# Interface changes in a minibinder designed against an Archangium TlpA protein

The target is a TlpA disulfide reductase family protein from Archangium.

Target sequence: MVLTFWAPWCGVCKAEASTLSALQGTVGGSAHVLSVAVAYEDEEDVCRFAREHSVDYPVLLGSEELRRAYGVEQFPTTFFVSSEGRLERAAVGYTTRLGLLWRMWL

Starting binder sequence: SLSEKILLFLNLFEEFLDDMDEYFDALLKIKDPKEREEKLRYNLFILEHFEEDLEEFEEYMEEAGASEEQKEMLERVMERRKKDAEEVEAQL

Co-folded model of the target and the binder:
Amino acid sequence: MVLTFWAPWCGVCKAEASTLSALQGTVGGSAHVLSVAVAYEDEEDVCRFAREHSVDYPVLLGSEELRRAYGVEQFPTTFFVSSEGRLERAAVGYTTRLGLLWRMWL
Amino acid sequence: SLSEKILLFLNLFEEFLDDMDEYFDALLKIKDPKEREEKLRYNLFILEHFEEDLEEFEEYMEEAGASEEQKEMLERVMERRKKDAEEVEAQL
């Protein structure tokens, strides 16, 4: 599973959104993308981002406490979670589709 | 096997660069200078972040005990990515 922390004001997160959607098309439904929006002032900003960038994976509304608990200091930050629920890897910043895939499968 | 998965990704990296080469050639044919520059900058952005993905993949291969042949394949991919990025940058 891929778990991504992002913010609606983040320009790099815009590029990542299209990459995350492409990833879902590649993996055929056995791997899941889940995202957590944080550092927003208004939930409508998160919803607007999702509409404008055709986000088709789940978006959870996170809190500053959740961001700090995961140690997220920069956006986007992506965690790679095993089928057993272990945090195997993290990537900070934009990651390509192949960059996401190799970290997921290896 | 792990070795087979590493080889699969090495081949996928080469295919990605083949696709990026075709895309670069198409970008050079765009007549609107503003559109062409915007897309070249995005192409460069992708290639630069691909470098980071490849560098971490290299570290993974060392830890996993990849063969010298597989390491040489990655070096060729990284050199090709570098040349592609330089070519894109030269158009900016």

All structures and binding effects described here are predicted by computation, not measured.

## Variant 1

The binder receives p.Phe9Leu/p.Phe13Leu/p.Phe45Ala/p.Tyr60Lys. In the starting design, its Phe9 lies against target Leu101, Trp102, Trp105 and Leu106, and its Phe13 against target Leu98. Binder Phe45 meets target Val12, Ala15 and Tyr94, while Tyr60 covers target Trp102 and Leu106.

The predicted effect is strongly negative, and the starting sequence remains the working design. No reliable bound structure emerges, probably because aromatic surface is lost across the interface.

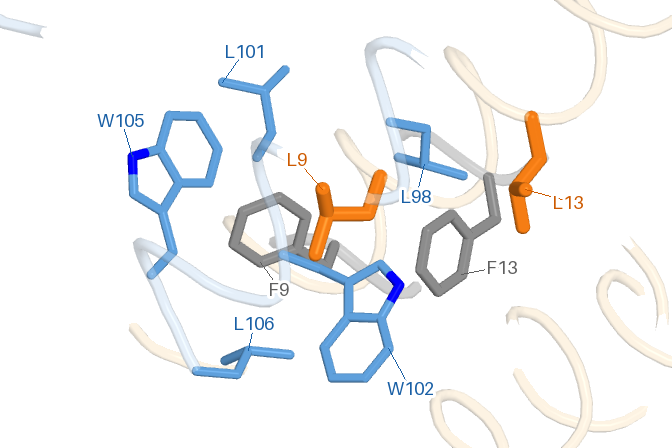
Changes p.Phe9Leu/p.Phe13Leu, with old side chains gray, new ones orange, and target Leu98, Leu101, Trp102, Trp105 and Leu106 blue. Dashes in these pictures mark polar contacts in a single prediction; the discussion ignores those that don't recur across predictions.

## Variant 2

In p.Phe9Glu/p.Phe16Val/p.Phe45Met/p.Glu52Asp, binder Phe9 and Phe45 change again, alongside Phe16, which rests on target Leu98, and Glu52, which grazes target Arg103.

A large negative effect is predicted, and the binder cannot be placed with confidence. Burying a carboxylate among the target's leucines and tryptophans is a plausible cost, although position 9 is not tested alone.

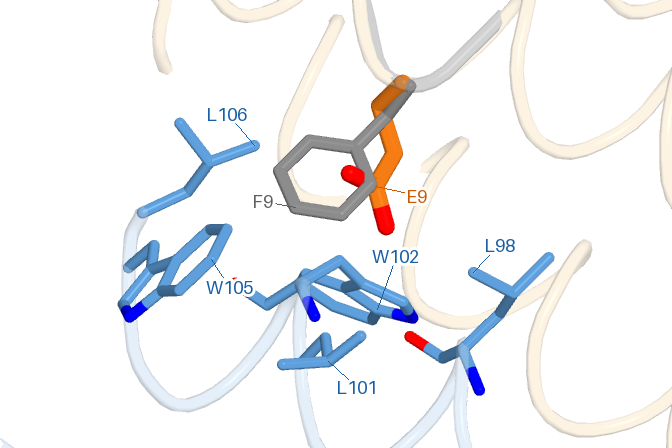
Change p.Phe9Glu, superimposed on the earlier design's pose, beside target Leu101, Trp102, Trp105 and Leu106.

## Variant 3

This variant carries p.Lys5Arg/p.Phe9Met/p.Glu72Ala/p.Arg81Asp. Binder Lys5 touches target Leu106, and Phe9 occupies the target's leucine and tryptophan patch. Glu72 and Arg81, in binder helix 3, make no lasting target contact.

The predicted effect is positive, and all four changes enter the working design. Arg5 retains target Leu106 and adds a hydrogen bond to the backbone of target Trp105. Met9 keeps target Leu101, Trp102 and Trp105, while binder Phe50 gains target Leu98. The new bond or methionine's flexibility may help, but neither is isolated.

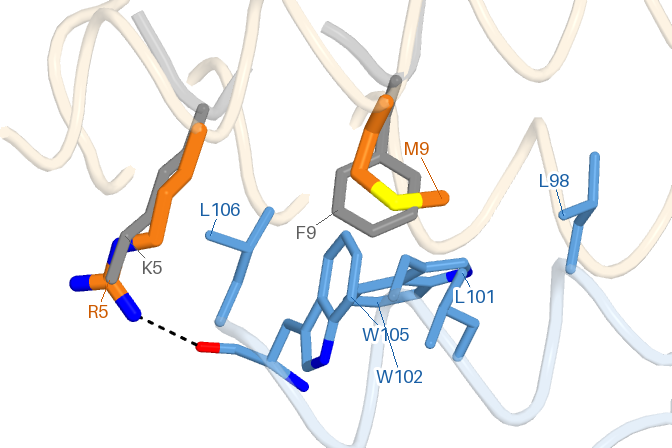
Changes p.Lys5Arg/p.Phe9Met with target Leu101, Trp102, Trp105 and Leu106.

## Variant 4

The changes are p.Leu12Lys/p.Tyr42Ile/p.Asp53Gln/p.Glu56Lys. Binder Leu12 contacts target Leu98, and Tyr42 skims target Ala15 and Ser18. Binder Asp53 hydrogen-bonds to the side chain and backbone of target Thr96, touches target Gly99 and bonds through its own backbone to target Trp102. Both it and binder Glu56, which leans on that tryptophan, form salt bridges with target Arg103.

The predicted effect is strongly negative, with no dependable complex. Removing both acids and placing lysine near the target arginine probably turns attraction into repulsion.

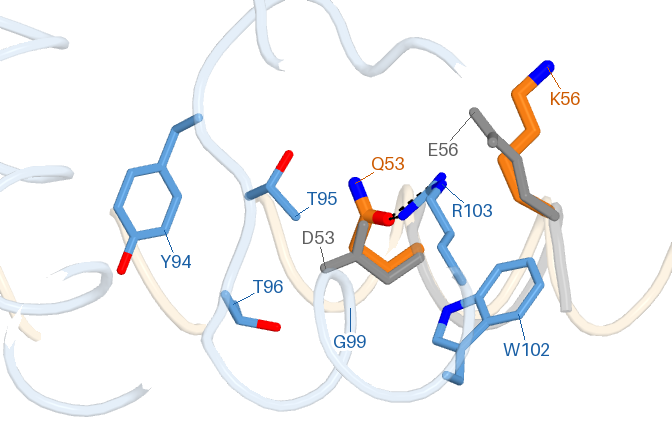
Changes p.Asp53Gln/p.Glu56Lys with target Thr96, Gly99, Trp102 and Arg103.

## Variant 5

Here the binder takes p.Leu8Thr/p.Tyr23Glu/p.Phe50Leu/p.Asp84Ser. Its Leu8 rests on target Trp105 and its Phe50 on target Thr96 and Leu98. Its Tyr23 and Asp84 have no stable target partner.

A positive effect is predicted, making this the working design. Thr8 still meets target Trp105, and Leu50 keeps only target Thr96. These contacts do not explain the gain.

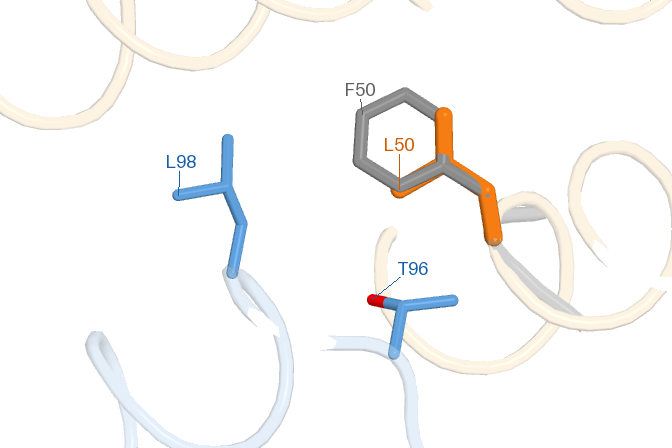
Change p.Phe50Leu with target Thr96 and Leu98.

## Variant 6

The set p.Met9Phe/p.Phe13Met/p.Leu50Met/p.Asp53Glu alters binder Met9 in the tryptophan patch, Phe13 on target Leu98, Leu50 on target Thr96, and the polar network of binder Asp53.

The predicted effect is negative and large. Phe9 and Met50 reach target Leu98, but Met13 only grazes it, and binder Arg5 and Thr8 leave target Trp105. Glu53 bonds to target Thr96 yet loses target Trp102 and Arg103, suggesting that the longer acid fits poorly.

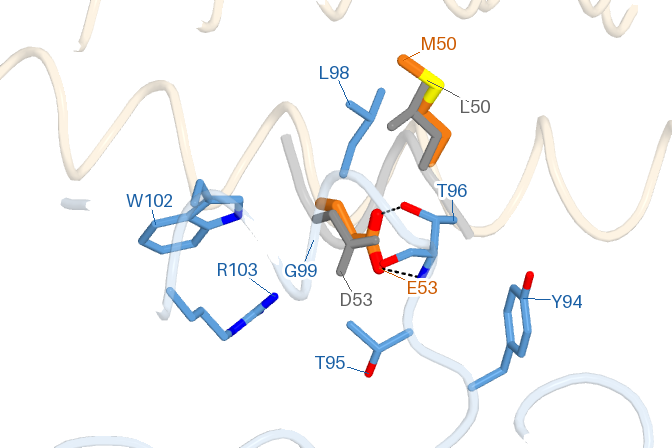
Changes p.Leu50Met/p.Asp53Glu with target Thr96, Leu98, Trp102 and Arg103.

## Variant 7

This variant combines p.Ile6Met/p.Phe13Leu/p.Tyr42Trp/p.Ile46Thr. Binder Ile6 brushes target Leu106, and Tyr42 brushes target Ala15, Ser18 and Thr19. Binder Phe13 and Ile46 sit against target Leu98 and Tyr94, respectively.

Together they have a strongly negative predicted effect. Met6, Leu13 and Trp42 contact target Leu106, Leu98 and Ala15, respectively, but Thr46 scarcely reaches target Tyr94 and binder Arg5 loses its hydrogen bond. Those losses may outweigh the added peripheral packing.

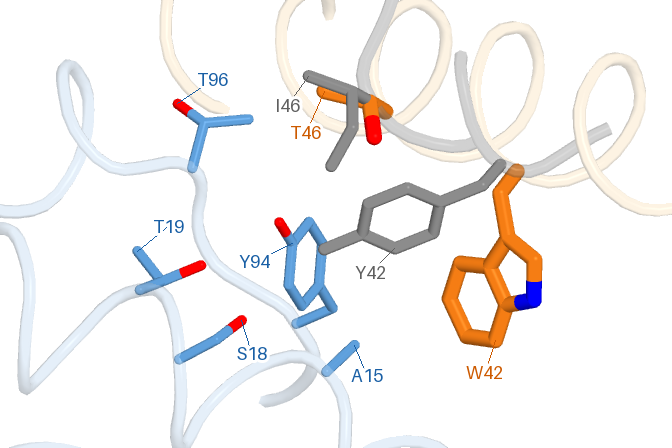
Changes p.Tyr42Trp/p.Ile46Thr with target Ala15, Ser18, Thr19 and Tyr94.

## Variant 8

With p.Arg5Val/p.Leu12Asn/p.Ile46Val/p.Asp53Glu, the binder changes residues that engage target Trp105, Leu98, Tyr94 and Thr96, in that order.

The predicted effect is strongly negative, and the bound arrangement is uncertain. Valine cannot supply arginine's side-chain hydrogen bond, and polar asparagine is a poor partner for leucine, so several losses probably accumulate.

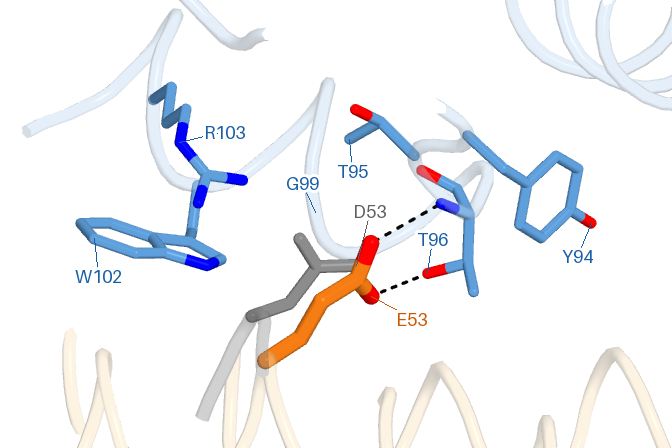
Change p.Asp53Glu with target Thr96, Gly99, Trp102 and Arg103.

## Variant 9

The changes p.Arg5Tyr/p.Phe45Tyr/p.Glu56Arg/p.Tyr60Phe affect binder Arg5 at target Trp105, Phe45 at target Ala15 and Tyr94, Glu56 at target Trp102 and Arg103, and Tyr60 at target Trp102 and Leu106.

A large negative effect is predicted, without a trustworthy structure. Charge reversal at binder position 56, facing target Arg103, is a likely contributor, as in variant 4.

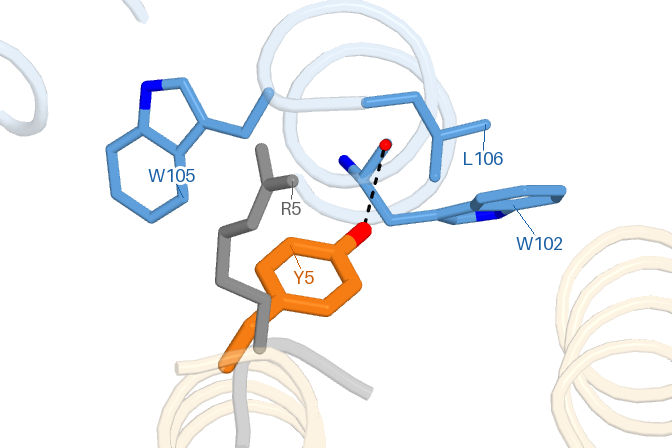
Change p.Arg5Tyr with target Trp102, Trp105 and Leu106.

## Variant 10

In p.Leu12Phe/p.Tyr42Met/p.Asp53Tyr/p.Tyr60Asp, the binder replaces Leu12 on target Leu98, the peripheral Tyr42, Asp53 between target Thr96 and Arg103, and Tyr60 on target Trp102 and Leu106.

The predicted effect is strongly negative, and no convincing complex forms. Tyr53 cannot make the salt bridge, while Asp60 would put charge against a nonpolar surface. Either could contribute.

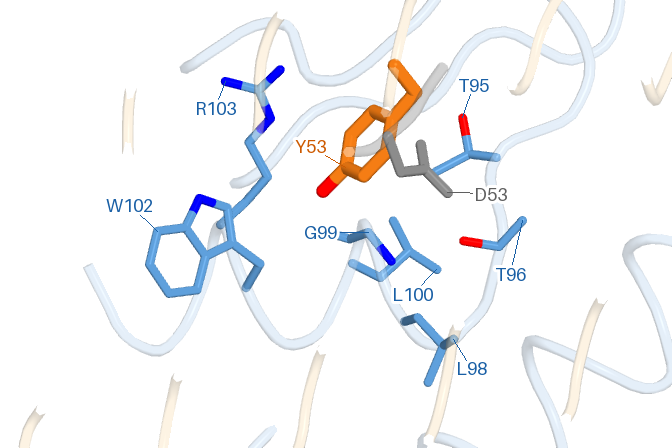
Change p.Asp53Tyr with target Thr96, Gly99, Trp102 and Arg103.

## Variant 11

The binder acquires p.Met9Leu/p.Leu12Gln/p.Phe45Met/p.Ile46Val. Its Met9 contacts target Leu101, Trp102 and Trp105, and its Leu12 contacts target Leu98. Its Phe45 and Ile46 share target Tyr94.

The prediction is a large negative effect. Leu9 adds target Leu106, but Gln12 hardly reaches target Leu98, Met45 loses target Ala15, and Val46 only skims target Tyr94. Looser hydrophobic packing at these sites is the likely cost.

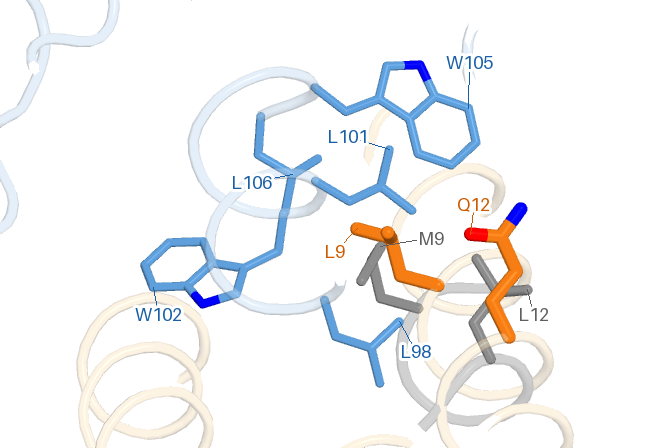
Changes p.Met9Leu/p.Leu12Gln with target Leu98, Leu101, Trp102 and Leu106.

## Variant 12

The set p.Arg5Lys/p.Thr8Phe/p.Met9Phe/p.Leu50Phe restores the starting residues at binder positions 5, 9 and 50. Beforehand, Arg5, Thr8 and Met9 all touch target Trp105, and Leu50 touches target Thr96.

The predicted effect is negative. Phe9 and Phe50 add target Leu106 and Leu98, respectively, but Lys5 lacks the hydrogen bond to target Trp105, which Phe8 merely grazes. Extra aromatic bulk apparently does not compensate.

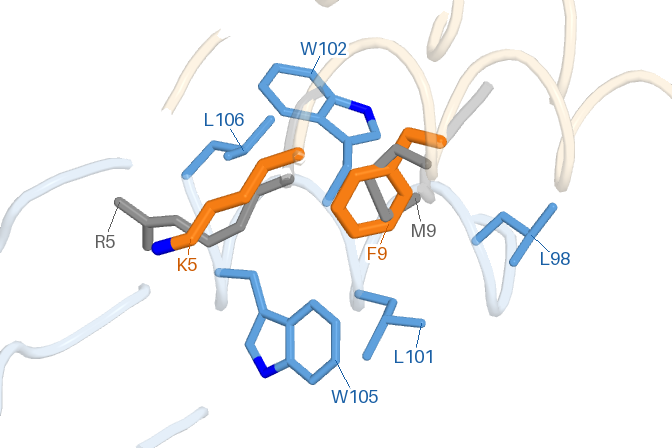
Changes p.Arg5Lys/p.Met9Phe with target Leu101, Trp102, Trp105 and Leu106.

## Variant 13

In p.Arg5Lys/p.Thr8Leu/p.Leu27Ala/p.Leu50Phe, binder Arg5 and Thr8 change at target Trp105, and Leu50 at target Thr96. Binder Leu27 has no persistent target contact.

The predicted effect is roughly neutral, and the working design is retained. Lys5 touches only target Leu106, while Leu8 and Phe50 keep their predecessors' partners. The Arg5 hydrogen bond thus appears dispensable here, pointing tentatively to Phe8 or Phe9 as the liability in variant 12.

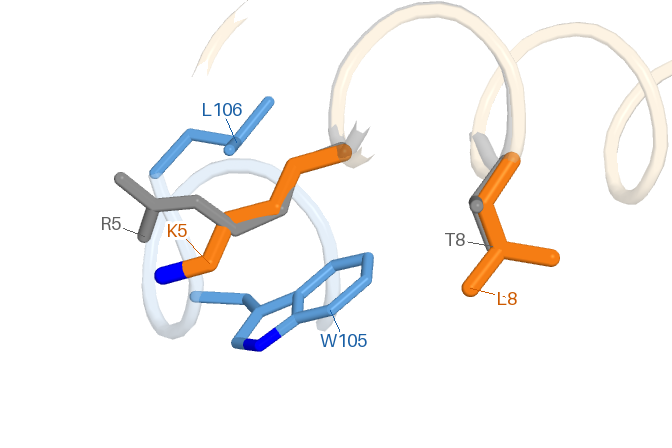
Changes p.Arg5Lys/p.Thr8Leu with target Trp105 and Leu106.

## Variant 14

This variant carries p.Leu7Gly/p.Thr8Phe/p.Asp19Ser/p.Asp53Glu. Binder Leu7 and Asp19 lack regular target contacts, Thr8 meets target Trp105, and Asp53 links target Thr96, Trp102 and Arg103.

A strongly negative effect is predicted. Phe8 keeps target Trp105, and Glu53 bonds to target Thr96 and Gly99 but again loses target Trp102 and Arg103. Binder Leu12, Phe45 and Leu50 also lose contacts. The longer acid may shift the interface, and glycine may destabilize binder helix 1.

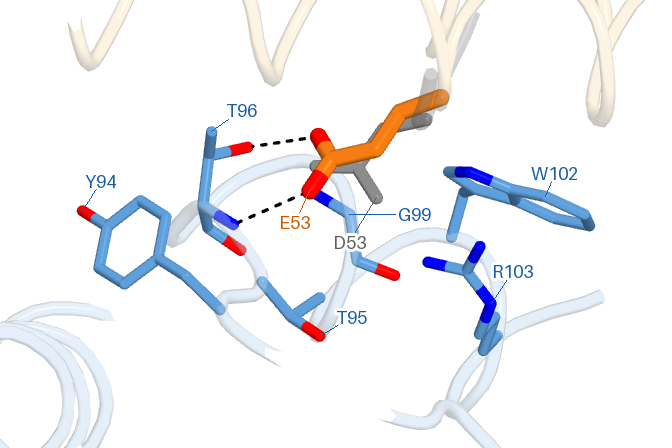
Change p.Asp53Glu with target Thr95, Thr96, Gly99, Trp102 and Arg103.

## Variant 15

The combination p.Met9Phe/p.Phe45Met/p.Ile46Val/p.Asp53Glu alters binder Met9 in the tryptophan patch, Phe45 and Ile46 on target Tyr94, and Asp53 at target Thr96 and Arg103.

Its predicted effect is negative and large. Phe9 adds target Leu106, but Met45 loses target Ala15 and Val46 draws back from target Tyr94. Glu53 again bonds to target Thr96 without the salt bridge, suggesting that length matters as well as charge.

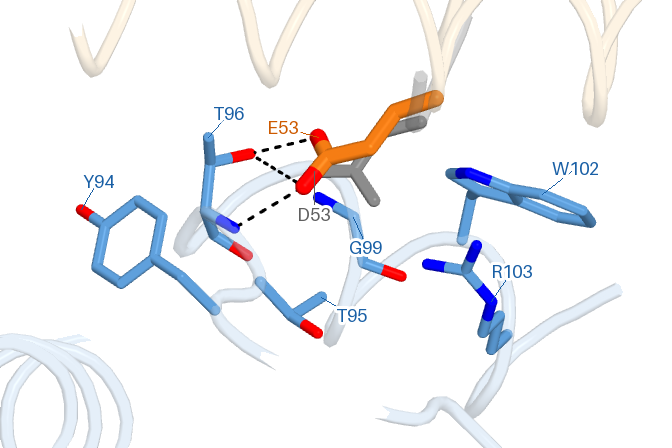
Change p.Asp53Glu with target Tyr94, Thr95, Thr96 and Arg103.

## Variant 16

The changes p.Arg5His/p.Phe16Tyr/p.Asp53Tyr/p.Tyr60Val replace binder residues whose partners include target Trp105, Leu98, Arg103 and Trp102, respectively.

The predicted effect is strongly negative, leaving the binder's position unresolved. As in variant 10, a bulky ring may crowd the site beside target Gly99, while binder position 60 loses its aromatic surface.

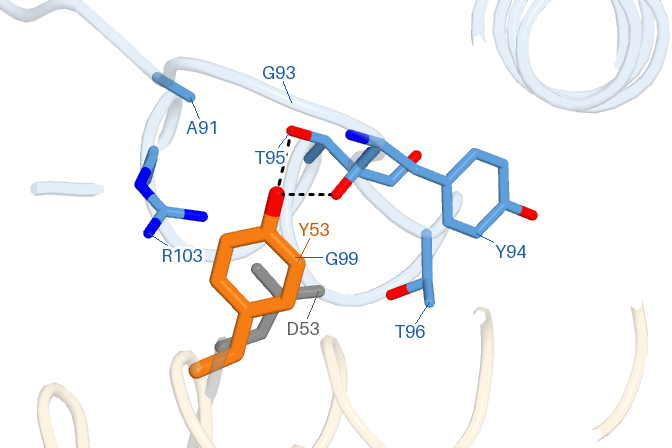
Change p.Asp53Tyr with target Tyr94, Thr96, Gly99 and Arg103.

## Variant 17

Here p.Arg5Leu/p.Phe13His/p.Ile46Val/p.Leu50Gln modifies binder Arg5 at target Trp105 and Leu106, Phe13 at target Leu98, Ile46 at target Tyr94, and Leu50 at target Thr96.

A large negative effect is predicted. His13 and Gln50 keep their partners, but Leu5 holds only target Leu106 and Val46 makes marginal contact. Binder Leu12 leaves target Leu98, and binder Asp53 loses its bond to target Trp102. Added polarity and a shorter side chain at position 46 may loosen the packing.

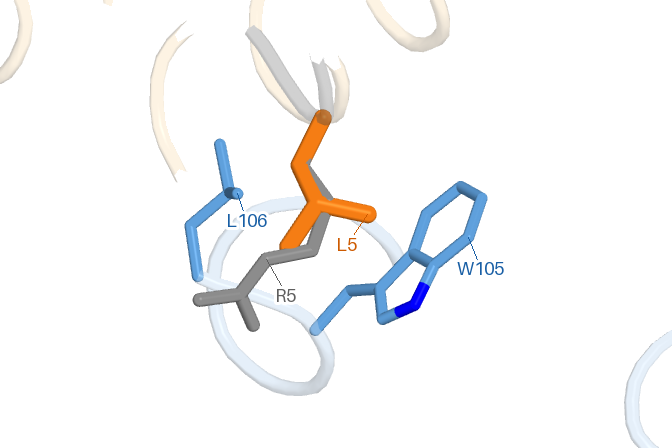
Change p.Arg5Leu with target Trp105 and Leu106.

## Variant 18

The binder receives p.Leu2Phe/p.Phe13Ile/p.Tyr42Asn/p.Phe57Ile. Its Leu2 and Tyr42 touch the target only lightly, whereas Phe13 lies on target Leu98 and Phe57 on target Trp102 and Leu106.

The predicted effect is strongly negative, with no well-defined complex. Branched isoleucines probably cannot reproduce the broad surfaces of the two rings.

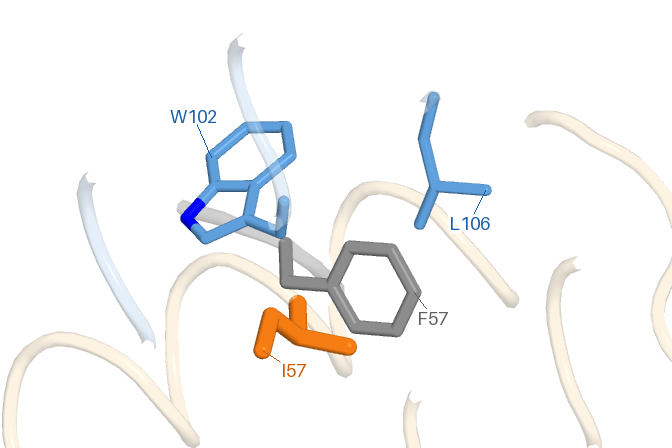
Change p.Phe57Ile with target Trp102 and Leu106.

## Variant 19

In p.Met9Val/p.Tyr42Ile/p.Asp53Ser/p.Phe57Tyr, the binder's peripheral Tyr42 changes together with its Met9, Asp53 and Phe57, which all engage target Trp102.

The predicted effect is negative and large, and no bound structure is dependable. Serine cannot form a salt bridge with target Arg103, and valine may be too short for the tryptophan patch, though their contributions cannot be separated.

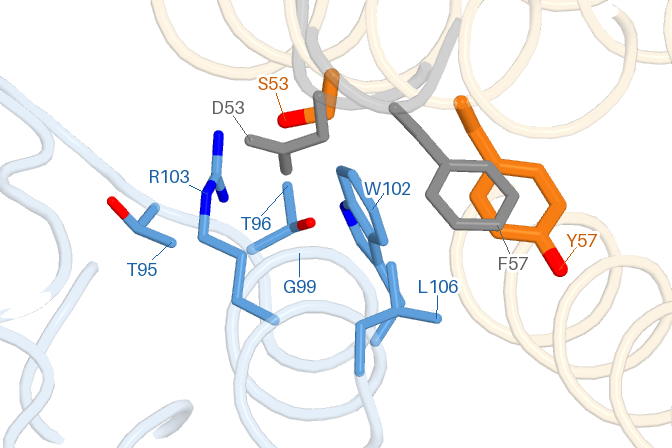
Changes p.Asp53Ser/p.Phe57Tyr with target Thr96, Trp102, Arg103 and Leu106.

## The resulting design

The best design is variant 5, which includes the changes of variant 3 and so carries p.Lys5Arg/p.Leu8Thr/p.Phe9Met/p.Tyr23Glu/p.Phe50Leu/p.Glu72Ala/p.Arg81Asp/p.Asp84Ser. Relative to the start, the predicted effect is strongly positive, and the interface is modelled with confidence.

Final binder sequence: SLSERILTMLNLFEEFLDDMDEEFDALLKIKDPKEREEKLRYNLFILEHLEEDLEEFEEYMEEAGASEEQKAMLERVMERDKKSAEEVEAQL

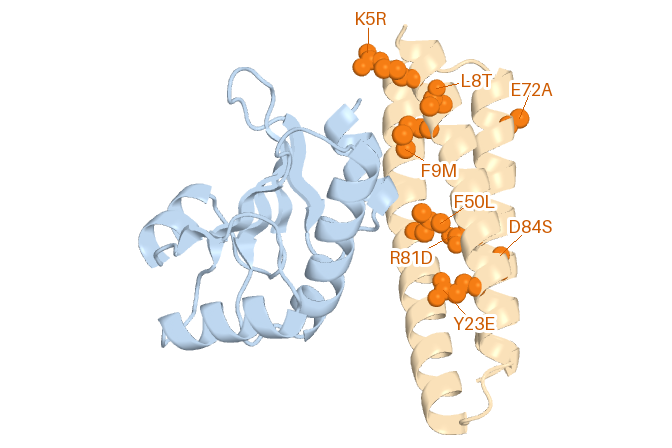
The whole final complex, with the target pale blue, the binder pale orange and side chains that differ from the start as orange spheres.

## What the target wants from a binder

Every variant combines several changes, so preferences at single positions are inferences. The predictions most consistently favor aspartate at binder position 53, linking target Thr96, Trp102 and Arg103, with binder Glu56 sharing the arginine.

Around this polar centre they favor substantial hydrophobic side chains. Binder Leu12, Phe13 and Phe16 surround target Leu98, binder Phe45 and Ile46 join His49 against target Tyr94, and binder Phe57 and Tyr60 cover target Trp102 and Leu106. Flexible methionine at binder position 9 appears to suit the tryptophan patch. Other binder positions allow some latitude: arginine or lysine at 5, threonine or leucine at 8, and leucine or phenylalanine at 50.

The predictions disfavor variants that replace binder Asp53, even with glutamate, put positive charge at position 56, shorten Ile46, or make the main hydrophobic contacts smaller or more polar.